Antibody Fv substitutions against ribosomal protein uL23

The target is large ribosomal subunit protein uL23 from Candidatus Moranbacteria.

Target sequence (residues unprefixed): MASENNLIAYKTIVEPWITEAATEMAALNKYVFKVFNEADKNQIKRAVEELYKVKAISVRTINVPGKKRARGKIVGRKAGYKKAIVTLKEGDSIDIFGNK

Starting Fv (heavy chain H:, light chain L:, each numbered sequentially): VH: EVQLQESGPSLVKPSQTLSLTCSVTGDSVSDGRWSWIRKFPGNKLEYMGYIAFDGSTLYHPSLKSRISITRDTSKNQYYLQLNSVTTEDTATYYCASGNLSVWGAGTTVTVSS VL: DIVLTQSPATLSVTPGDSVSLSCRASQSIYRYLHWYQQKSHESPRLLIKYVKFLNSGIPSRFSGSGSGTDFTLSINSVETEDFGMYFCQQHFSSTYTFGGGTKLEIK

Predicted structure:
């Protein structure tokens, strides 16, 4: 059962970003996540630390605008999203498809 | 520099509990994750589990009923306890940082009558 | 569990030879694969992170390639200090697994 902090993490982070480009960031101890648009840097930092049991030292956010699309979405367009890049303390790492 | 050093007995009798200590310098066991790994005769490596900054643990499913990883933050140490050992638990045991970038020197434990 | 299969089990070479070691994963692990070296009487040493990024202090004769399920560690012009065991390790799942190892030995 998730704790209150885990429930807040689920309301902050949508999913980890698992492209091959993201692994180049991981080599620099930086991990990319899709996050909810309303999430701020401090919320993201805490969410990552609680969800993955790691120490984060910084967070950067990037707003990615939406675009129209033909890829089978119900409304015929792809919504925008917010991306976060989280830098971890040396010695820590995130397991993309780990437990929980 | 982060350095890790294992310590504990080199011989344990079957059915007893194997207990090892990892002493950490250059970093705090209160930050991040800290791991135990073992290498069997024949060069097979097995990840055993970790303890995290908040005391939470993750264990390899095959060991879950027998393993305990704990820590003492005042001594900057963390510990491995493996209950009910058999000769199949004979291995070299390593402690390591959570991302396995820094390893201790290893300690060989033999389980024998 | 994600199974990593290394081949060959043993490579016998002469110093100066160039070699490639294979690691195959039972499912895609993207590029979440690391390589370790372990010489006799030493602990494992991290060589390469995320398929291709050399760890600090590792000579440039080591390189890695691959993604998905098939990965290769290459050593250009093997030196006598390179003999020992090489292990791949996946960092994709929290249940970390290692390959069975490849022993690099002098012919």
């Amino acid at each position: 059962m998730a704790s209150e902090n885990n429930l807040i993490a689920y309301k902050t982070i949508v999913e980890p970003w698992i492209t091959e480009a993201a692994t180049e960031m991981a080599a620099l101890n930086k991990y990319v996540f899709k996050v909810f648009n309303e999430a701020d840097k401090n919320q993201i930092k805490r969410a990552v630390e609680e969800l993955y049991k790691v120490k984060a030292i910084s967070v950067r956010t990037i707003n990615v605008p939406g675009k129209k699309r033909a890829r089978g979405k119900i409304v015929g367009r792809k919504a925008g999203y917010k991306k976060a890049i989280v830098t971890l303390k040396e010695g820590d790492s995130i397991d993309i498809f780990g437990n929980k | 520099e982060v350095q890790l050093q294992e310590s504990g007995p080199s011989l344990v009798k079957p059915s007893q509990t194997l207990s090892l200590t990892c002493s950490v310098t250059g970093d705090s066991v209160s930050d991040g994750r800290w791991s135990w790994i073992r290498k069997f005769p024949g060069n097979k490596l097995e990840y055993m589990g970790y303890i995290a900054f908040d005391g939470s643990t993750l264990y390899h499913p095959s060991l879950k009923s027998r393993i305990s990883i704990t820590r003492d933050t005042s001594k900057n140490q963390y510990y491995l306890q493996l209950n009910s050992v058999t000769t199949e638990d004979t291995a070299t045991y390593y402690c390591a940082s959570g991302n396995l970038s820094v390893w201790g020197a290893g300690t060989t434990v033999t389980v024998s009558s | 569990d994600i199974v990593l299969t290394q081949s060959p089990a043993t490579l016998s070479v002469t110093p100066g030879d160039s070699v490639s070691l294979s690691c195959r994963a039972s499912q895609s692990i993207y590029r979440y694969l690391h390589w370790y070296q372990q010489k006799s009487h030493e602990s494992p040493r991290l060589l390469i992170k995320y398929v291709k990024f050399l760890n600090s202090g590792i000579p440039s004769r080591f390189s890695g390639s691959g993604s998905g399920t098939d990965f290769t560690l290459s050593i250009n012009s093997v030196e006598t200090e390179d003999f020992g065991m090489y292990f791949c390790q996946q960092h994709f799942s929290s249940t970390y697994t290692f390959g069975g190892g490849t022993k690099l030995e002098i012919k």

All complexes here are computed models, and all binding outcomes are predictions rather than measurements.

1. L:H91 hydrogen-bonds to and rests against target S93, and L:Y96 does the same with D95. If L:H91N/L:Y96W were made, would you expect a stronger or weaker binder? Result: Neither; predicted binding is comparable, and the starting design remains the parent. L:W96 keeps both interactions with D95, while L:N91 only grazes S93 through I96. The histidine's hydrogen bond appears dispensable in this pairing.

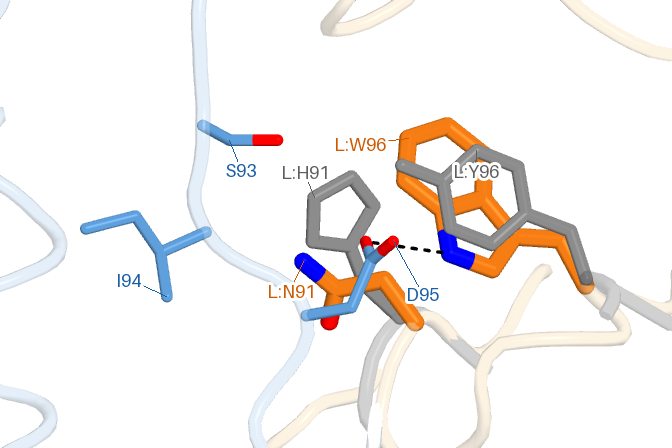
L:H91N/L:Y96W, with old side chains in gray, new ones in orange and target S93, I94 and D95 in blue. Here and below, any dashes link polar atoms that lie close in one sampled model; the text counts only contacts that most of the models share.

2. H:F53 lies against target K53, and L:H91 bonds to S93. How does H:F53Y/L:H91N alter the interaction? Result: The predicted interaction is enhanced, and this mutant becomes the parent. H:Y53 hydrogen-bonds to the E49 backbone and spreads over E49, K53, V54 and K55, while L:N91 again makes little contact. The added hydroxyl plausibly anchors the ring, although neither substitution is tested alone.

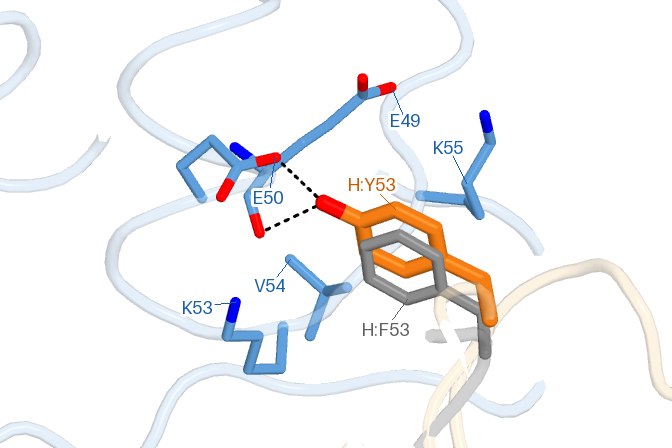
H:F53Y beside target E49, E50, K53, V54 and K55.

3. H:D31 contacts target K89. H:R33 hydrogen-bonds to the backbone of Y52 and K53, touches V54 and D92, and forms a salt bridge with D95. Does H:D31F/H:R33N bind more tightly than the parent? Result: No; predicted binding is far weaker, and the parent stays. The mutant cannot be placed reliably on the target. Asparagine lacks arginine's reach and charge, a possible cause, but phenylalanine may also be a poor neighbor for K89.

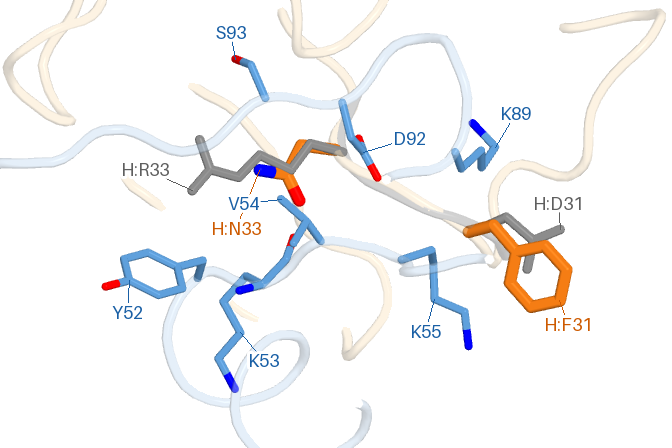
H:D31F/H:R33N laid onto the parent's pose, with target Y52, K53, V54, K55, K89, D92 and S93.

4. H:D31 rests against target K89 with a backbone hydrogen bond, and H:A52 just brushes K53. How does H:D31Y/H:A52Y fare against the parent? Result: It is predicted to fare far worse and is dropped. The binder shifts: H:Y31 only skims K53, H:Y52 bonds to the backbone of target Y52, and H:R33 loses its bonds to Y52 and D92. The bulky rings may crowd the arginine out of position.

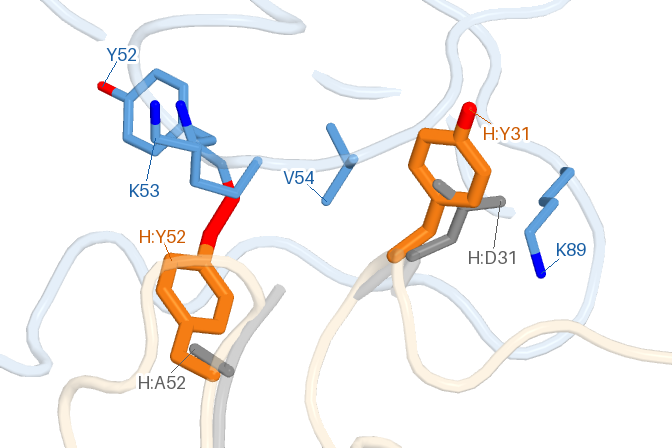
H:D31Y/H:A52Y with target Y52, K53, V54 and K89, the parent laid onto the mutant's pose.

5. H:S101 lightly touches target E90 and G91, while L:F92 packs against I96 and F97 and pairs with their backbone. Is H:S101G/L:F92G likely to strengthen binding? Result: No, it is predicted to weaken it, so the parent is kept. H:G101 has no lasting contact, and L:G92 has only a backbone bond to G98. Removing an aromatic ring from two hydrophobic target residues is a likely cost.

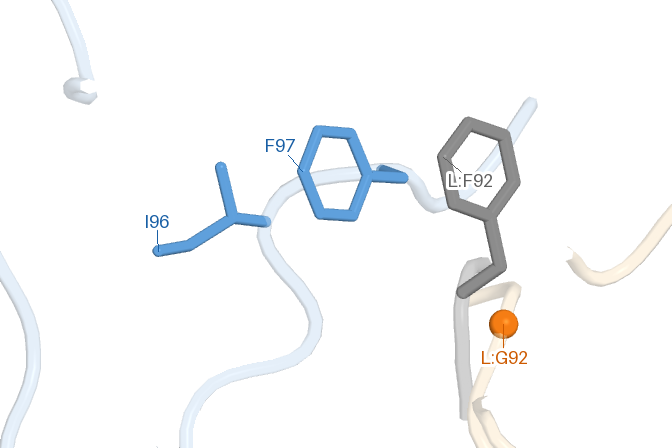
L:F92G beside target I96 and F97.

6. H:D31 meets target K89, while H:R33 reaches Y52 through V54, D92 and D95. If H:D31S/H:R33T were made, would you expect a stronger or weaker binder? Result: Far weaker, by prediction, and the parent stands. No dependable binding arrangement emerges. Small polar side chains probably cannot replace these charged ones, though the loss cannot be assigned to either position.

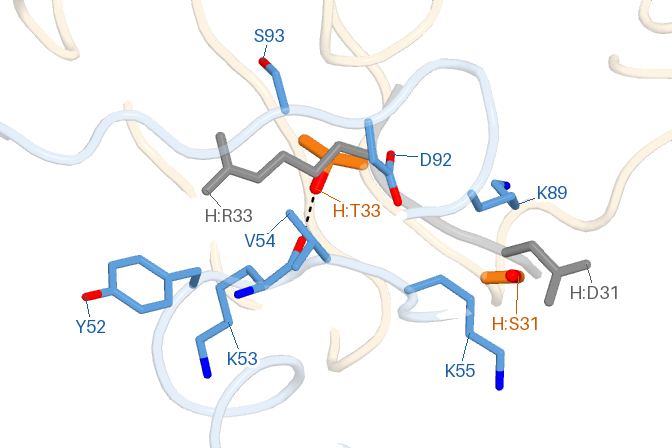
H:D31S/H:R33T with target Y52, K53, V54, K55, K89, D92 and S93.

7. H:Y53 covers target E49 and K53 through K55. L:S94 touches D95 and bonds to the backbone of F97 and N99. How does H:Y53N/L:S94A alter the interaction? Result: The predicted interaction is greatly diminished, and neither substitution is kept. H:N53 touches K53 and bonds to the V54 backbone but gives up E49 and K55. L:A94 keeps the F97 bond and meets G98, losing D95 and N99. Both the missing ring and the missing serine hydroxyl may contribute.

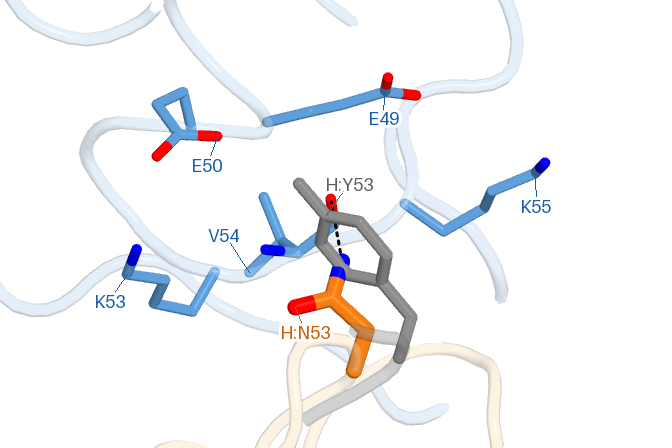
H:Y53N beside target E49, E50, K53, V54 and K55.

8. L:S93 makes only glancing contact with target D95, F97 and N99. Does L:S93A bind more tightly than the parent? Result: Yes, it is predicted to bind more tightly and becomes the parent. L:A93 still only grazes D95 and F97, so the contacts do not explain the gain.

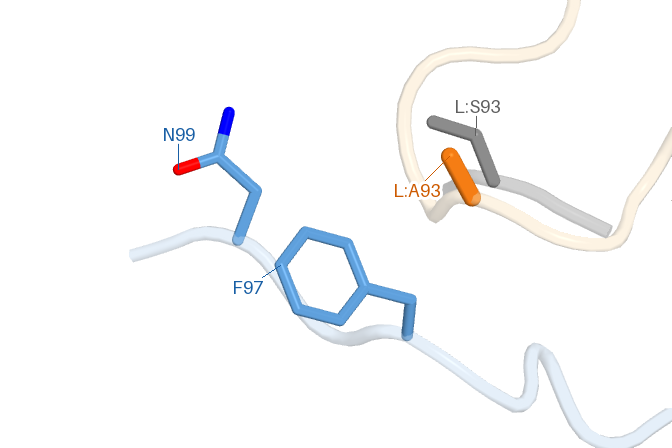
L:S93A beside target F97 and N99.

9. H:G32 scarcely reaches target K53, K55, K89 and D92, and L:T95 brushes target N99. How does H:G32V/L:T95Q fare against the parent? Result: It fares better in the prediction, and both substitutions carry forward. H:V32 nestles against K89, G91 and D92, while L:Q95 has no stable contact. H:D31 gains a salt bridge to K89, and H:N99 and H:S101 bond to E90. Valine probably fills space that glycine leaves open, though an indirect effect of the glutamine remains possible.

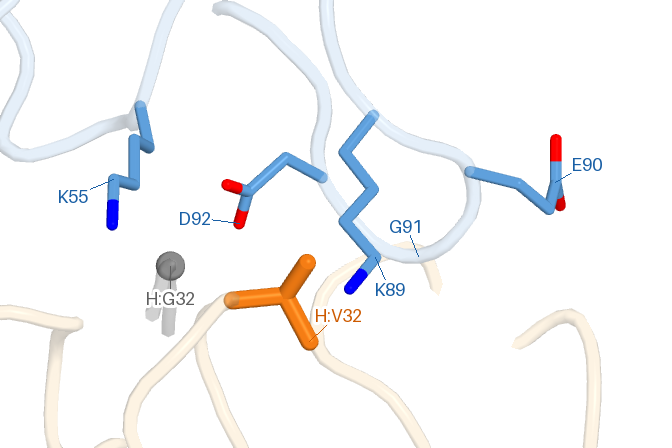
H:G32V beside target K55, K89, E90, G91 and D92.

10. H:S97 skims target G91, and L:Y50 lies on A26 and A27 while bonding to Y31. L:S94 contacts D95, F97 and G98, and L:Y96 bonds to D95. Is H:S97W/L:Y50F/L:S94G/L:Y96R likely to strengthen binding? Result: Yes, stronger binding is predicted, and this mutant becomes the parent. H:W97 covers E90 and G91. L:F50 loses the Y31 bond but adds packing with T23, and L:G94 pairs with the backbone of target F97 and N99. L:R96 bonds to S93 and forms a salt bridge with D95, which now also bonds to L:N91. Better packing and charge pairing may outweigh the lost E90 hydrogen bonds and the lost bridge from H:D27 to K89, but no single substitution can take the credit.

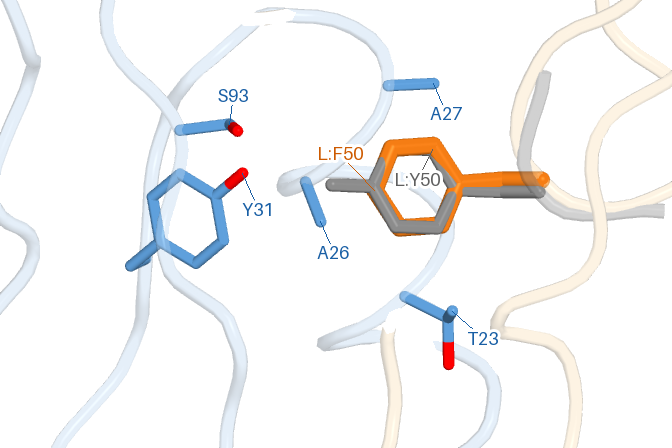
L:Y50F with target T23, A26, A27, Y31 and S93.

11. L:R31 forms a salt bridge with target E20 and touches T23, while L:N91 bonds to D95. If L:R31H/L:N91F were made, would you expect a stronger or weaker binder? Result: Much weaker in the model, so the parent is retained. L:H31 keeps only T23, and L:F91 sits loosely by I94 through I96. Both acidic target residues lose a partner, a likely reason: histidine is shorter than arginine and mostly neutral, and a phenyl ring cannot replace asparagine's hydrogen bond.

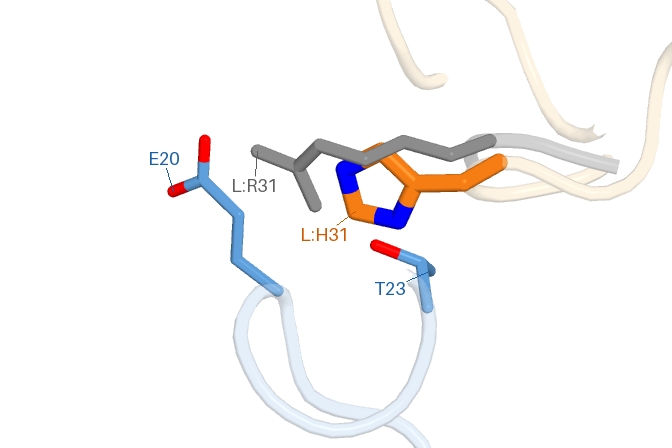
L:R31H beside target E20 and T23.

12. H:V32 sits against target K89, G91 and D92, and H:L58 against target N99 and K100. How does H:V32D/H:L58Q alter the interaction? Result: The predicted interaction is sharply diminished, and the mutant is set aside. Its placement is too uncertain to show contacts. A carboxylate beside D92 could be repelled and costly to bury, and glutamine may give up leucine's nonpolar packing.

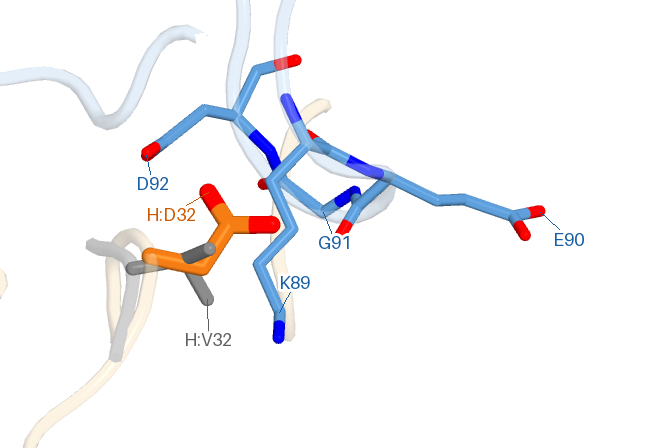
H:V32D laid onto the parent's pose, with target K89, E90, G91 and D92.

13. H:N99 touches target G91 and pairs with its backbone, and L:Y30 leans on I18. Does H:N99S/L:Y30F bind more tightly than the parent? Result: No, predicted binding is essentially unchanged, and the parent stays. H:S99 and L:F30 preserve these contacts, which apparently need neither the asparagine's side-chain amide nor the tyrosine's hydroxyl.

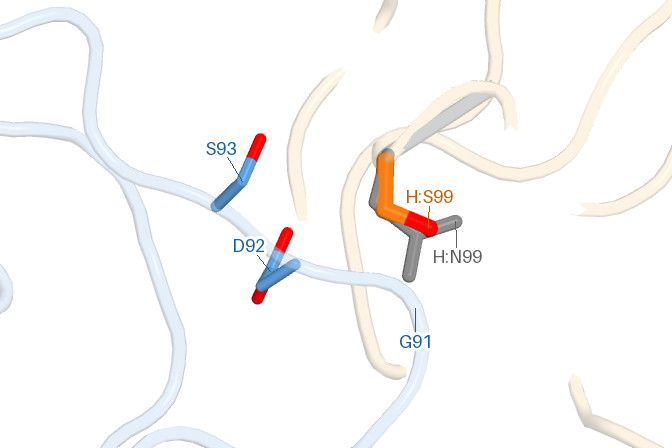
H:N99S beside target G91, D92 and S93.

14. H:N99 bonds to target G91, and L:R31 pairs with E20. L:G94 bonds to the backbone of target F97 and N99, and L:Q95 grazes the latter. How does H:N99E/L:R31H/L:G94S/L:Q95F fare against the parent? Result: It is predicted to fare far worse and is not kept. H:E99 bonds to S93, L:H31 to T23 and L:S94 to D95, while L:F95 meets K100. These gains apparently cannot offset losing the E20 salt bridge and the backbone bonds to target G91 and N99. Mutant 11 shares L:R31H, which makes that substitution suspect without isolating it.

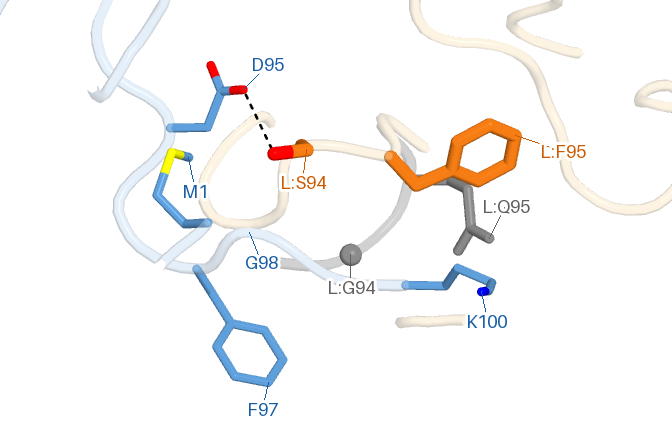
L:G94S/L:Q95F with target M1, D95, F97, G98 and K100, the parent laid onto the mutant's pose.

15. L:F92 rests on target I96 and F97 and shares a backbone hydrogen bond with F97. Is L:F92P likely to strengthen binding? Result: No, weaker binding is predicted, and the parent remains. L:P92 only brushes G98, and H:L58 loses its target contacts, although L:Y30 and L:Y32 now reach F97. Proline, like glycine in mutant 5, loses both the aromatic packing and the F97 backbone bond, suggesting that this grip matters.

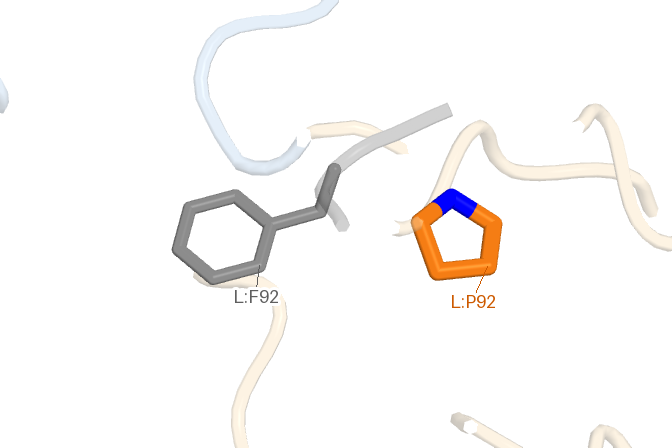
L:F92P with the parent laid onto the mutant's pose and no target residue near enough to draw.

The best design overall is mutant 10, predicted to bind far better than the start, with a confidently modeled interface. It carries H:G32V/H:F53Y/H:S97W and L:Y50F/L:H91N/L:S93A/L:S94G/L:T95Q/L:Y96R.

Final sequence: VH: EVQLQESGPSLVKPSQTLSLTCSVTGDSVSDVRWSWIRKFPGNKLEYMGYIAYDGSTLYHPSLKSRISITRDTSKNQYYLQLNSVTTEDTATYYCAWGNLSVWGAGTTVTVSS VL: DIVLTQSPATLSVTPGDSVSLSCRASQSIYRYLHWYQQKSHESPRLLIKFVKFLNSGIPSRFSGSGSGTDFTLSINSVETEDFGMYFCQQNFAGQRTFGGGTKLEIK

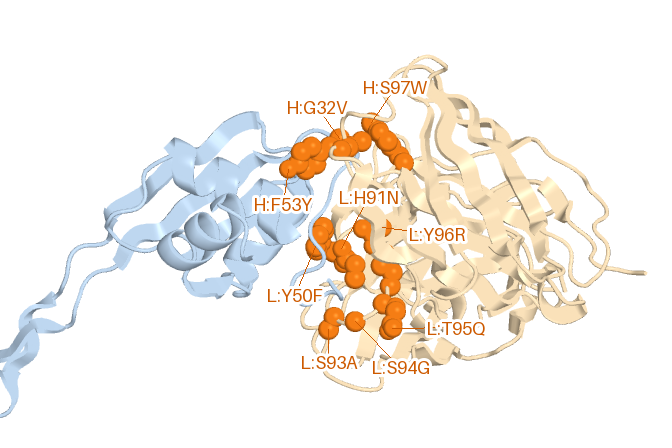
The whole final complex, with the target in pale blue, the binder in pale orange and side chains that differ from the start as orange spheres.

The predictions favor a binder that closely follows the target loop from K89 to K100, though most preferences are inferred from combined substitutions. On the heavy chain, this means an acidic H:D31 for K89, nonpolar H:V32 and H:W97 around G91, and backbone bonds from H:G98 and H:N99, where serine also serves. On the light chain, it means an aromatic L:F92 on I96 and F97, small L:A93 and L:G94 alongside, and polar L:N91 and positive L:R96 facing D95.

Beyond that loop, the predictions favor a long, basic H:R33 reaching the backbone of Y52 and K53, a tyrosine at H:53 spanning E49 and K53 through K55, and a positive L:R31 for E20. Aromatic L:Y30 and L:F50 cover I18 and the helix around A26, apparently without needing hydroxyls. The models disfavor glycine or proline at L:92, along with combinations that shorten H:R33, H:Y53 or L:R31, put an acid at H:32, or place tyrosine at H:52 or phenylalanine at L:91.